The target is a bacterial YCII-related domain-containing protein.

Target sequence: MFIANLTYVKEISEVDRFINEHNAFLDRFYAADKFICSGRKVPRTGGIILINAKDRTELDEIIAQDPFFQNGVAKYEIIEFAPTKFAPEFWRLFGE

Starting nanobody, numbered sequentially along the chain: QVQLQESGGGLVQAGGSLRLSCAASGSPVSKASMTWYRQAPGKQREWVATMLSSGDIYYASSVEGRFTLSRDNAKNTVYLQMNSLKPEDTAVYYCNLFEGMQNYWGQGTQVTVSS

A model of the two together, with the target as the first chain:
């Protein structure tokens, strides 16, 4: 499982020019069961996406479609982790 | 050097069909993520369809059921078969290849759908 830590490298006004395209990108991969949850960091310096991709190759190909990546308004840092404990309801999201 | 050449665009009547081609050199399409985008005058670029290196394919809802993305590894080419074309499909269509953490773009091919 992967955590994508997005950090804005442009002003918020520049990031917001791509927000609708970015949201369409998110919806695409929620519908494909690749994204689990996402949200803005507090304070708003970027965002987080929790991703269930097959491997790093698939992850990179998904990220490449993000308008924030394509237009250089955010940089991605990736953390891979192997989940070993779950809240009781969380494991139902992985399709057992 | 990776280079992309789109072709197959043109003028077609509504309800018609076109097949776009994106011929790649310098990188195998079988190891890349291949994407079609389109852009109409005065509009933002719109995602159309993507094939991941795994062969998994995704379509924009506006084209799903009408457009088909395919890959011919021997010719190092991807195709976008566009059926039941509408005037709203009028745009310049761009091919994108993603490999090695780099995006590569073609020059685009014009598709014009008349009513």
């Amino acid at each position: 499982m992967f955590i994508a830590n997005l950090t804005y490298v442009k002003e918020i006004s520049e990031v917001d020019r791509f927000i609708n395209e970015h949201n369409a990108f998110l919806d695409r991969f929620y519908a494909a069961d690749k994204f689990i949850c996402s949200g803005r960091k507090v304070p708003r310096t970027g965002g987080i996406i929790l991703i269930n991709a097959k491997d790093r190759t698939e992850l990179d190909e998904i990220i490449a479609q993000d308008p924030f990546f394509q237009n250089g308004v955010a940089k991605y840092e990736i953390i891979e982790f192997a989940p070993t404990k779950f809240a009781p309801e969380f494991w139902r999201l992985f399709g057992e | 050097q990776v280079q992309l050449q789109e072709s197959g665009g043109g003028l077609v009547q509504a309800g018609g069909s076109l097949r776009l081609s994106c011929a790649a050199s310098g990188s195998p399409v079988s190891k890349a993520s291949m994407t079609w985008y389109r852009q109409a005058p005065g509009k933002q670029r719109e995602w159309v369809a993507t094939m991941l290196s795994s062969g998994d394919i995704y379509y924009a809802s506006s084209v799903e059921g009408r457009f088909t993305l395919s890959r011919d590894n021997a010719k190092n080419t991807v195709y976008l078969q566009m059926n039941s074309l509408k005037p709203e499909d009028t745009a310049v269509y761009y091919c994108n290849l993603f490999e090695g953490m780099q995006n590569y773009w073609g020059q685009g091919t014009q598709v014009t759908v008349s009513s």

All structures here are modeled, so every effect on binding is a prediction rather than a measurement.

Problem: Would leucine in place of Asn103, in the binder's CDR3, change predicted binding to the target?

Solution: Yes, it strengthens predicted binding. Asparagine only grazes the target's Ala64, Phe69 and Gln70, whereas leucine rests against Phe69 and Gln70. A nonpolar side chain probably suits the aromatic ring better than an amide does. This variant becomes the parent sequence, the design on which further mutations are made.

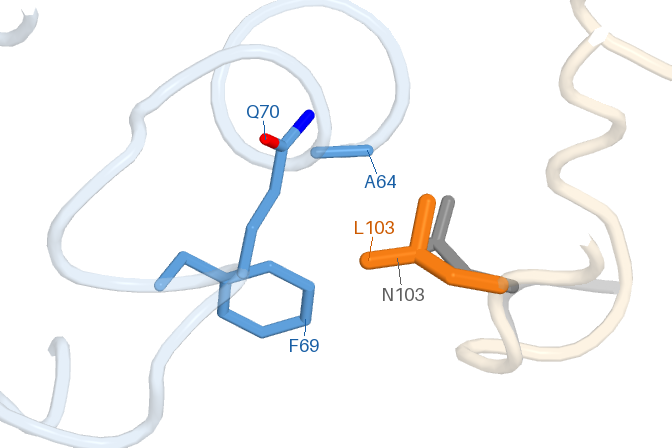
Leucine in place of Asn103 near the target's Ala64, Phe69 and Gln70, with the old side chain gray, the new one orange and target residues blue. Throughout, dashed lines are the polar contacts of just the one model drawn; the description keeps to bonds found in a majority of the models.

Problem: Relative to the parent sequence, would histidine in place of Tyr58, in CDR2, be expected to raise or lower binding?

Solution: Lower it, most likely. Tyrosine lies against the target's Ala32, which histidine hardly reaches. The smaller, more polar ring seems a poorer cover for alanine's methyl group. Tyr58 stays.

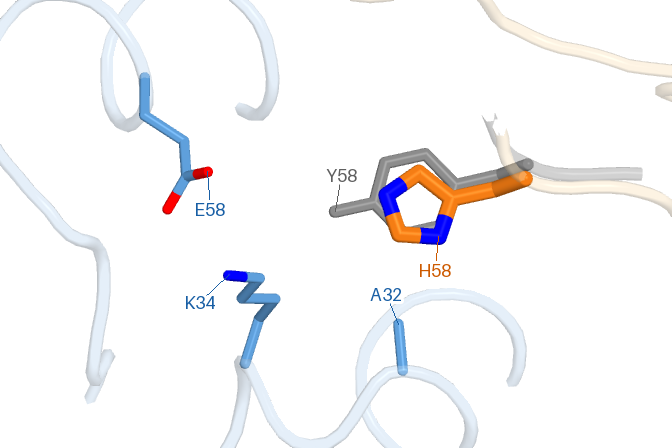
Histidine in place of Tyr58, with the target's Ala32, Lys34 and Glu58.

Problem: What happens to predicted affinity with valine in place of the binder's Leu103?

Solution: It falls. Valine is also nonpolar, but it is a carbon shorter and loses leucine's hold on the target's Phe69 and Gln70, which suggests that reach matters here. A new hydrogen bond from the binder's Gln44 to the target's Glu21 does not make up the difference. Leu103 is kept.

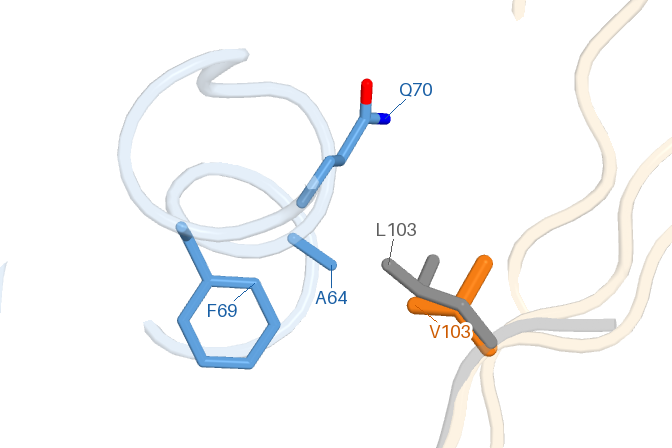
Valine in place of Leu103, with the target's Ala64, Phe69 and Gln70.

Problem: Would methionine in place of Ser33, in CDR1, leave the binder binding any differently in the model?

Solution: No, essentially no differently. Methionine keeps serine's contact with the target's Glu61 and extends to Gln65. However, the binder's Thr50 loses its hydrogen bond and packing with Gln65, and its Leu52 loses the target's Glu58. The longer side chain appears to trade one contact for others, and the mutation is dropped.

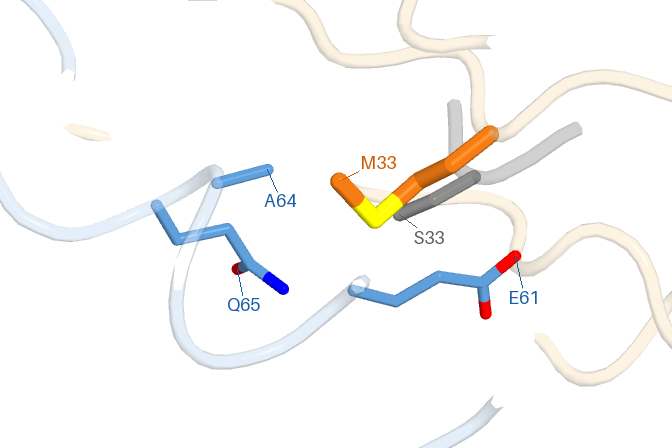
Methionine in place of Ser33, with the target's Glu61, Ala64 and Gln65.

Problem: Would alanine in place of the binder's Ser33 be expected to raise or lower binding?

Solution: Raise it, most likely. Both residues sit against the target's Glu61, and the binder's Leu52 actually loses its packing there, so the contacts do not explain the gain. Possibly it helps to remove a hydroxyl that makes no hydrogen bond to the target. Ala33 joins Leu103 in the parent sequence.

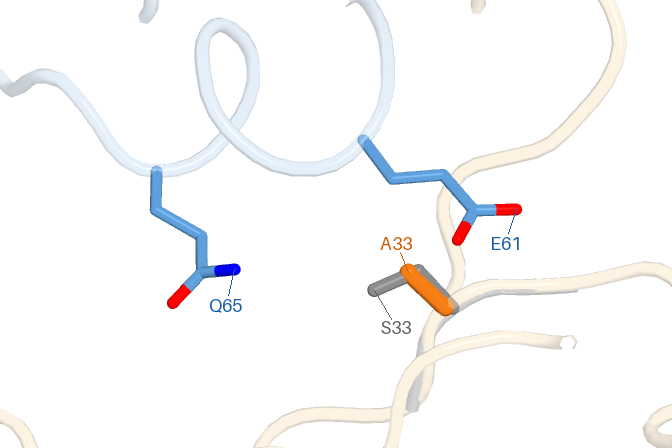
Alanine in place of Ser33, with the target's Glu61 and Gln65.

Problem: How does predicted affinity respond to leucine in place of Ala32 in CDR1, together with proline in place of Phe98 in CDR3?

Solution: It falls sharply, and the model finds no reliable way to seat the binder. In the parent sequence, the binder's Ala32 just brushes the target's Glu61, while Phe98 spreads over Asp60, Glu61, Ala64 and Phe69. Proline removes that broad ring and constrains the backbone, and leucine may crowd its surroundings. Either could be responsible, and neither is kept.

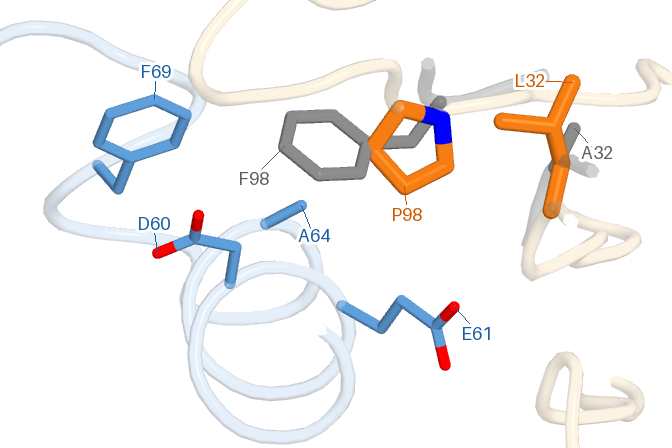
Proline in place of Phe98 and leucine in place of Ala32, with the target's Asp60, Glu61, Ala64 and Phe69.

Problem: Would aspartate in place of Ser53 in CDR2, combined with valine in place of Leu103, alter predicted binding?

Solution: Yes, it becomes far weaker, with no trustworthy arrangement of the complex. Ser53 hydrogen-bonds to the target's Glu61 through both backbone and side chain, and aspartate would bring a negative charge up to that carboxylate. Valine alone has already proved unfavorable, giving up the target's Phe69 and Gln70. Repulsion plausibly adds to that loss, though aspartate is not tested alone. Both mutations are discarded.

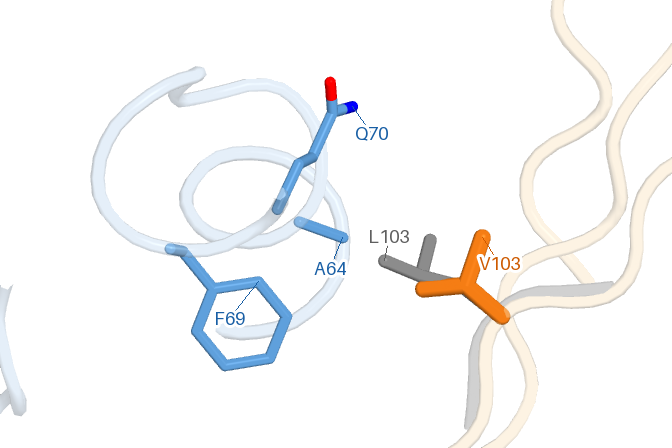
Valine in place of Leu103, with the variant laid onto the parent's pose beside the target's Ala64, Phe69 and Gln70.

Problem: Should phenylalanine in place of Leu52 and leucine in place of Tyr58, both in CDR2, raise or lower predicted binding?

Solution: Raise it, most likely. Leu52 only skims the target's Glu58, Glu61 and Gln65, but phenylalanine settles against Phe29, Glu58, Glu61 and Ile62. Leucine at binder position 58 keeps tyrosine's contact with the target's Ala32 and adds Phe29. The binder's framework Arg45 also gains a hydrogen bond to the target's Gln70.

The pair seems to cover a hydrophobic patch more fully, although this round cannot divide the credit. Both mutations enter the parent sequence.

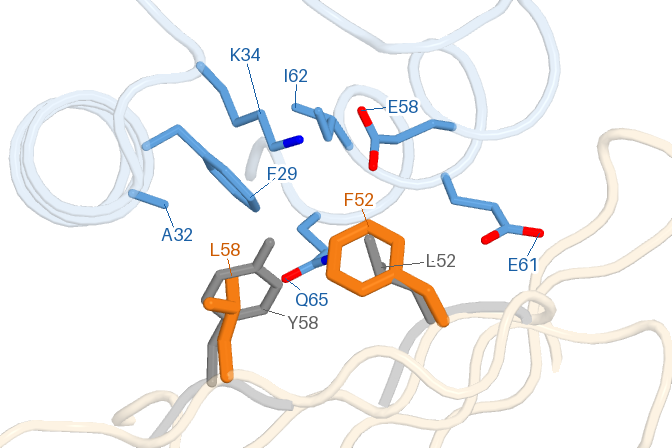
Phenylalanine in place of Leu52 and leucine in place of Tyr58, with target residues including Phe29, Ala32, Glu58, Glu61 and Ile62.

Problem: What change in predicted affinity results from glutamate in place of the binder's Leu58?

Solution: Predicted affinity falls. Glutamate forms a salt bridge with the target's Arg28, and new hydrogen bonds link the binder's Thr35 and Tyr37 to Gln65 and its Thr50 to Arg28. But leucine's contacts with the target's Phe29 and Ala32 vanish, Phe52 slips off the target's Glu58 and Ile62, and Thr50 no longer nestles against Gln65. Polar links must pay for shedding water, and here they apparently cannot replace the lost packing. Leu58 stays.

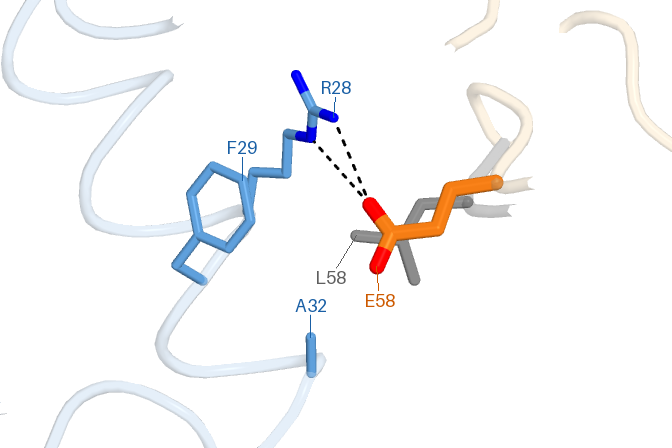
Glutamate in place of Leu58, with the target's Arg28, Phe29 and Ala32.

Problem: Would aspartate in place of Gly100, in CDR3, make any difference to predicted binding?

Solution: No, essentially none. Neither residue makes lasting contact with the target, so the charge probably faces solvent. The binder's Phe98 picks up contact with the target's Phe69, without evident benefit. The parent sequence is unchanged.

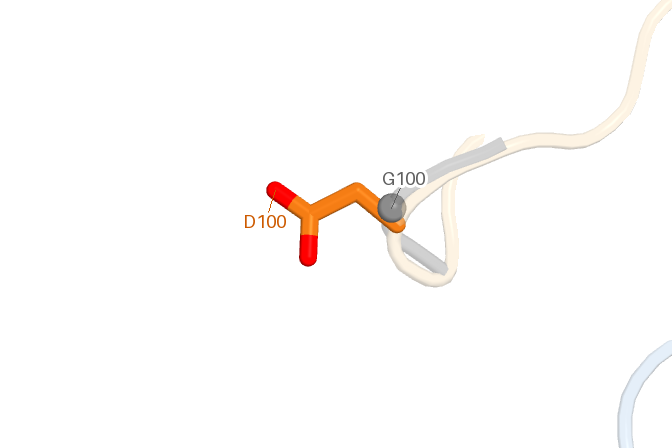
Aspartate in place of Gly100, with no target residue close enough to draw.

Problem: Would glutamine in place of the binder's Phe98 be expected to raise or lower binding?

Solution: Lower it, most likely. Phenylalanine lies across the target's Asp60, Glu61 and Ala64. Glutamine still meets Glu61 and Ala64 and hydrogen-bonds to the backbone of Asp60. Nearby, the binder's Met101 gains the target's Ile63 and Ala64, but Leu103 loses Phe69. The broad ring may both cover this helix better and help position Leu103, and it is retained.

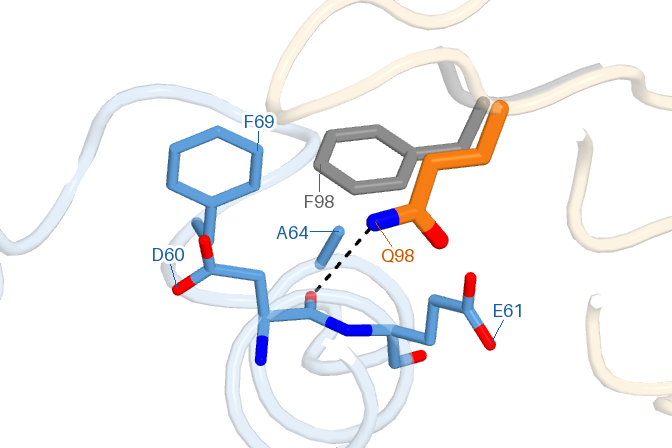
Glutamine in place of Phe98, with the target's Asp60, Glu61, Ala64 and Phe69.

Problem: What does phenylalanine in place of the binder's Leu103 do to predicted affinity?

Solution: Predicted affinity drops. The ring keeps contact with the target's Phe69 but takes Ala64 instead of Gln70, and the binder's Arg45 loses its hydrogen bond to Gln70. With asparagine and valine also faring worse, this site seems to select for leucine's size and shape as well as its nonpolar character. Leu103 remains.

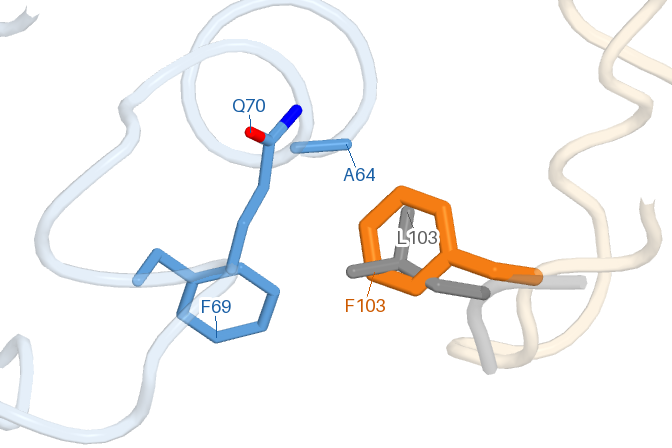
Phenylalanine in place of Leu103, with the target's Ala64, Phe69 and Gln70.

Problem: Would histidine in place of Glu99 and glutamate in place of Gln102, both in CDR3, change modeled binding?

Solution: No, it stays about the same. Neither position engages the target consistently, before or after, which probably explains why moving a negative charge along the loop matters so little. Neither mutation is carried forward.

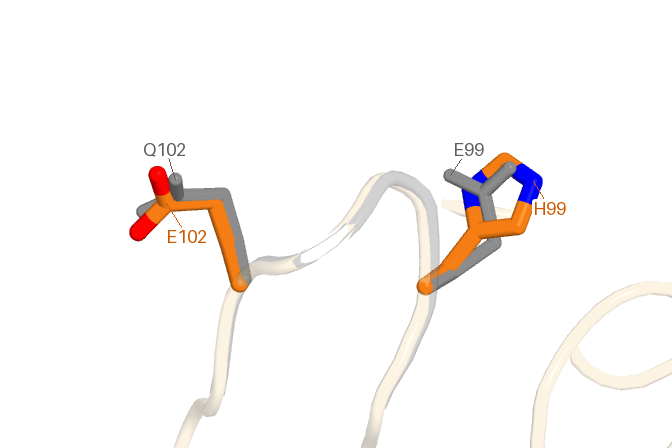
Histidine in place of Glu99 and glutamate in place of Gln102, with no target residue close enough to draw.

Problem: Is isoleucine in place of the binder's Phe52 expected to raise or lower binding?

Solution: Lower it, by a wide margin. Isoleucine still meets the target's Glu58 and Glu61 but misses Phe29 and Ile62. The binder also loses Arg45's hydrogen bond to Gln70 and Asp56's salt bridge with Lys54. Being hydrophobic is apparently not enough, as the ring reaches nonpolar partners that neither isoleucine nor the original leucine does. Phe52 stays.

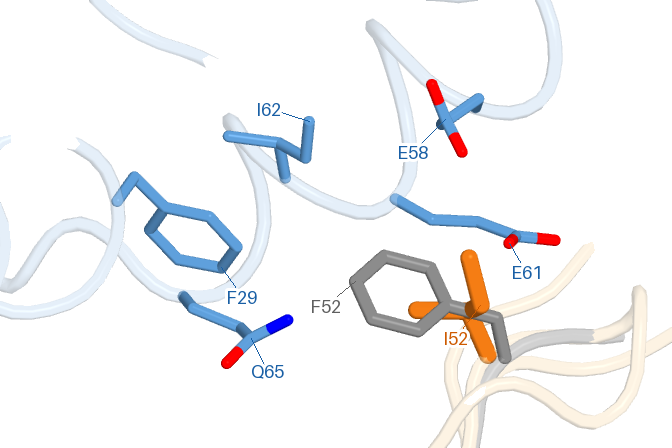
Isoleucine in place of Phe52, with the target's Phe29, Glu58, Glu61, Ile62 and Gln65.

Problem: How does predicted affinity change with histidine in place of Glu99 and aspartate in place of Gly100, in CDR3?

Solution: It holds steady. Old and new residues alike stay largely clear of the target, consistent with the earlier rounds at these positions. The parent sequence stands.

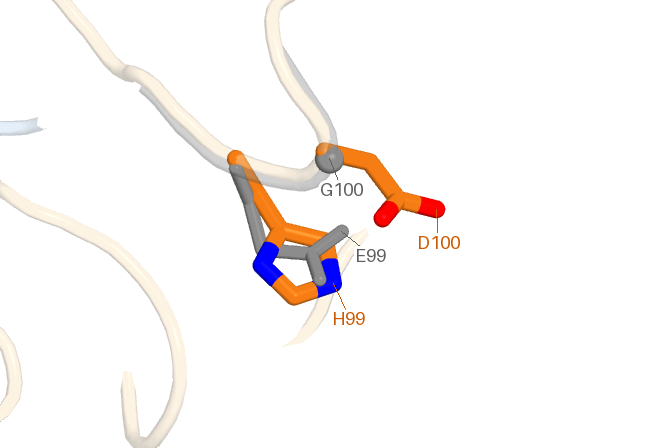
Histidine in place of Glu99 and aspartate in place of Gly100, with no target residue close enough to draw.

Problem: Would aspartate in place of the binder's Phe52 leave predicted binding any different?

Solution: Yes, far weaker. The ring's packing, including that with the target's Phe29 and Ile62, gives way to a negative charge close to the target's Glu58 and Glu61. The binder's Leu58 also loses Phe29, and its Thr50 loses packing with Gln65. Although the binder's Asp56 escapes its own like-charge approach to Glu58, lost packing and new repulsion probably dominate. The mutation is rejected.

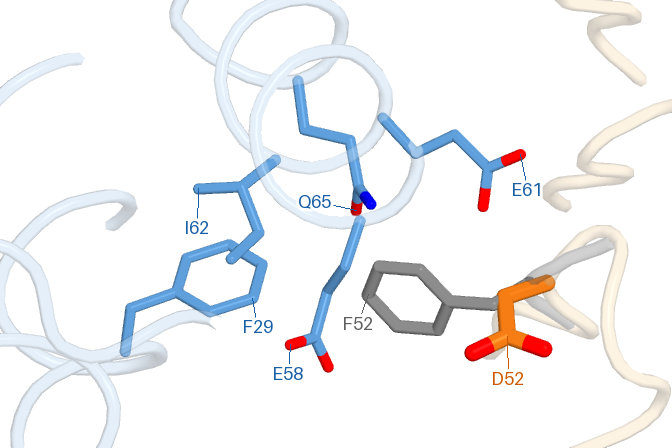
Aspartate in place of Phe52, with the target's Phe29, Glu58, Glu61, Ile62 and Gln65.

The best design overall carries Ala33, Phe52, Leu58 and Leu103. It is predicted to bind far better than the starting nanobody, through a confidently modeled interface.

Final sequence: QVQLQESGGGLVQAGGSLRLSCAASGSPVSKAAMTWYRQAPGKQREWVATMFSSGDILYASSVEGRFTLSRDNAKNTVYLQMNSLKPEDTAVYYCNLFEGMQLYWGQGTQVTVSS

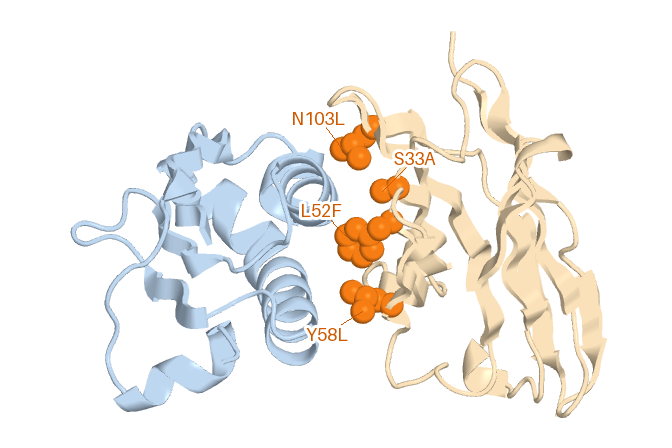
The whole final complex, with the target pale blue, the binder pale orange and side chains that differ from the start as orange spheres.

Against this mostly helical surface, the predictions favor well-fitted nonpolar side chains. Binder position 52 does best with an aromatic ring reaching the target's Phe29 and Ile62, alongside leucine at 58 covering Phe29 and Ala32. In CDR3, they favor phenylalanine at 98 over the target's Asp60, Glu61 and Ala64, and leucine at 103 against Phe69 and Gln70. At binder position 33, alanine does better than serine or methionine.

The favored design also has polar links from binder to target: Ser53 to Glu61, Thr50 to Gln65, Asp56 to Lys54, Tyr37 and Arg45 to Gln70, and Arg45 to Glu21. Its Trp47 rests on the target's Arg28 and its Met101 on Asp60, though few of these supporting positions are tested.

The predictions disfavor negative charge at binder position 52, and perhaps 53, near the target's glutamates. They also disfavor trading packing at 58 or 98 for a salt bridge or hydrogen bond, and making residue 103 shorter or bulkier. The mutations tried at binder positions 99, 100 and 102 offer no expected gain.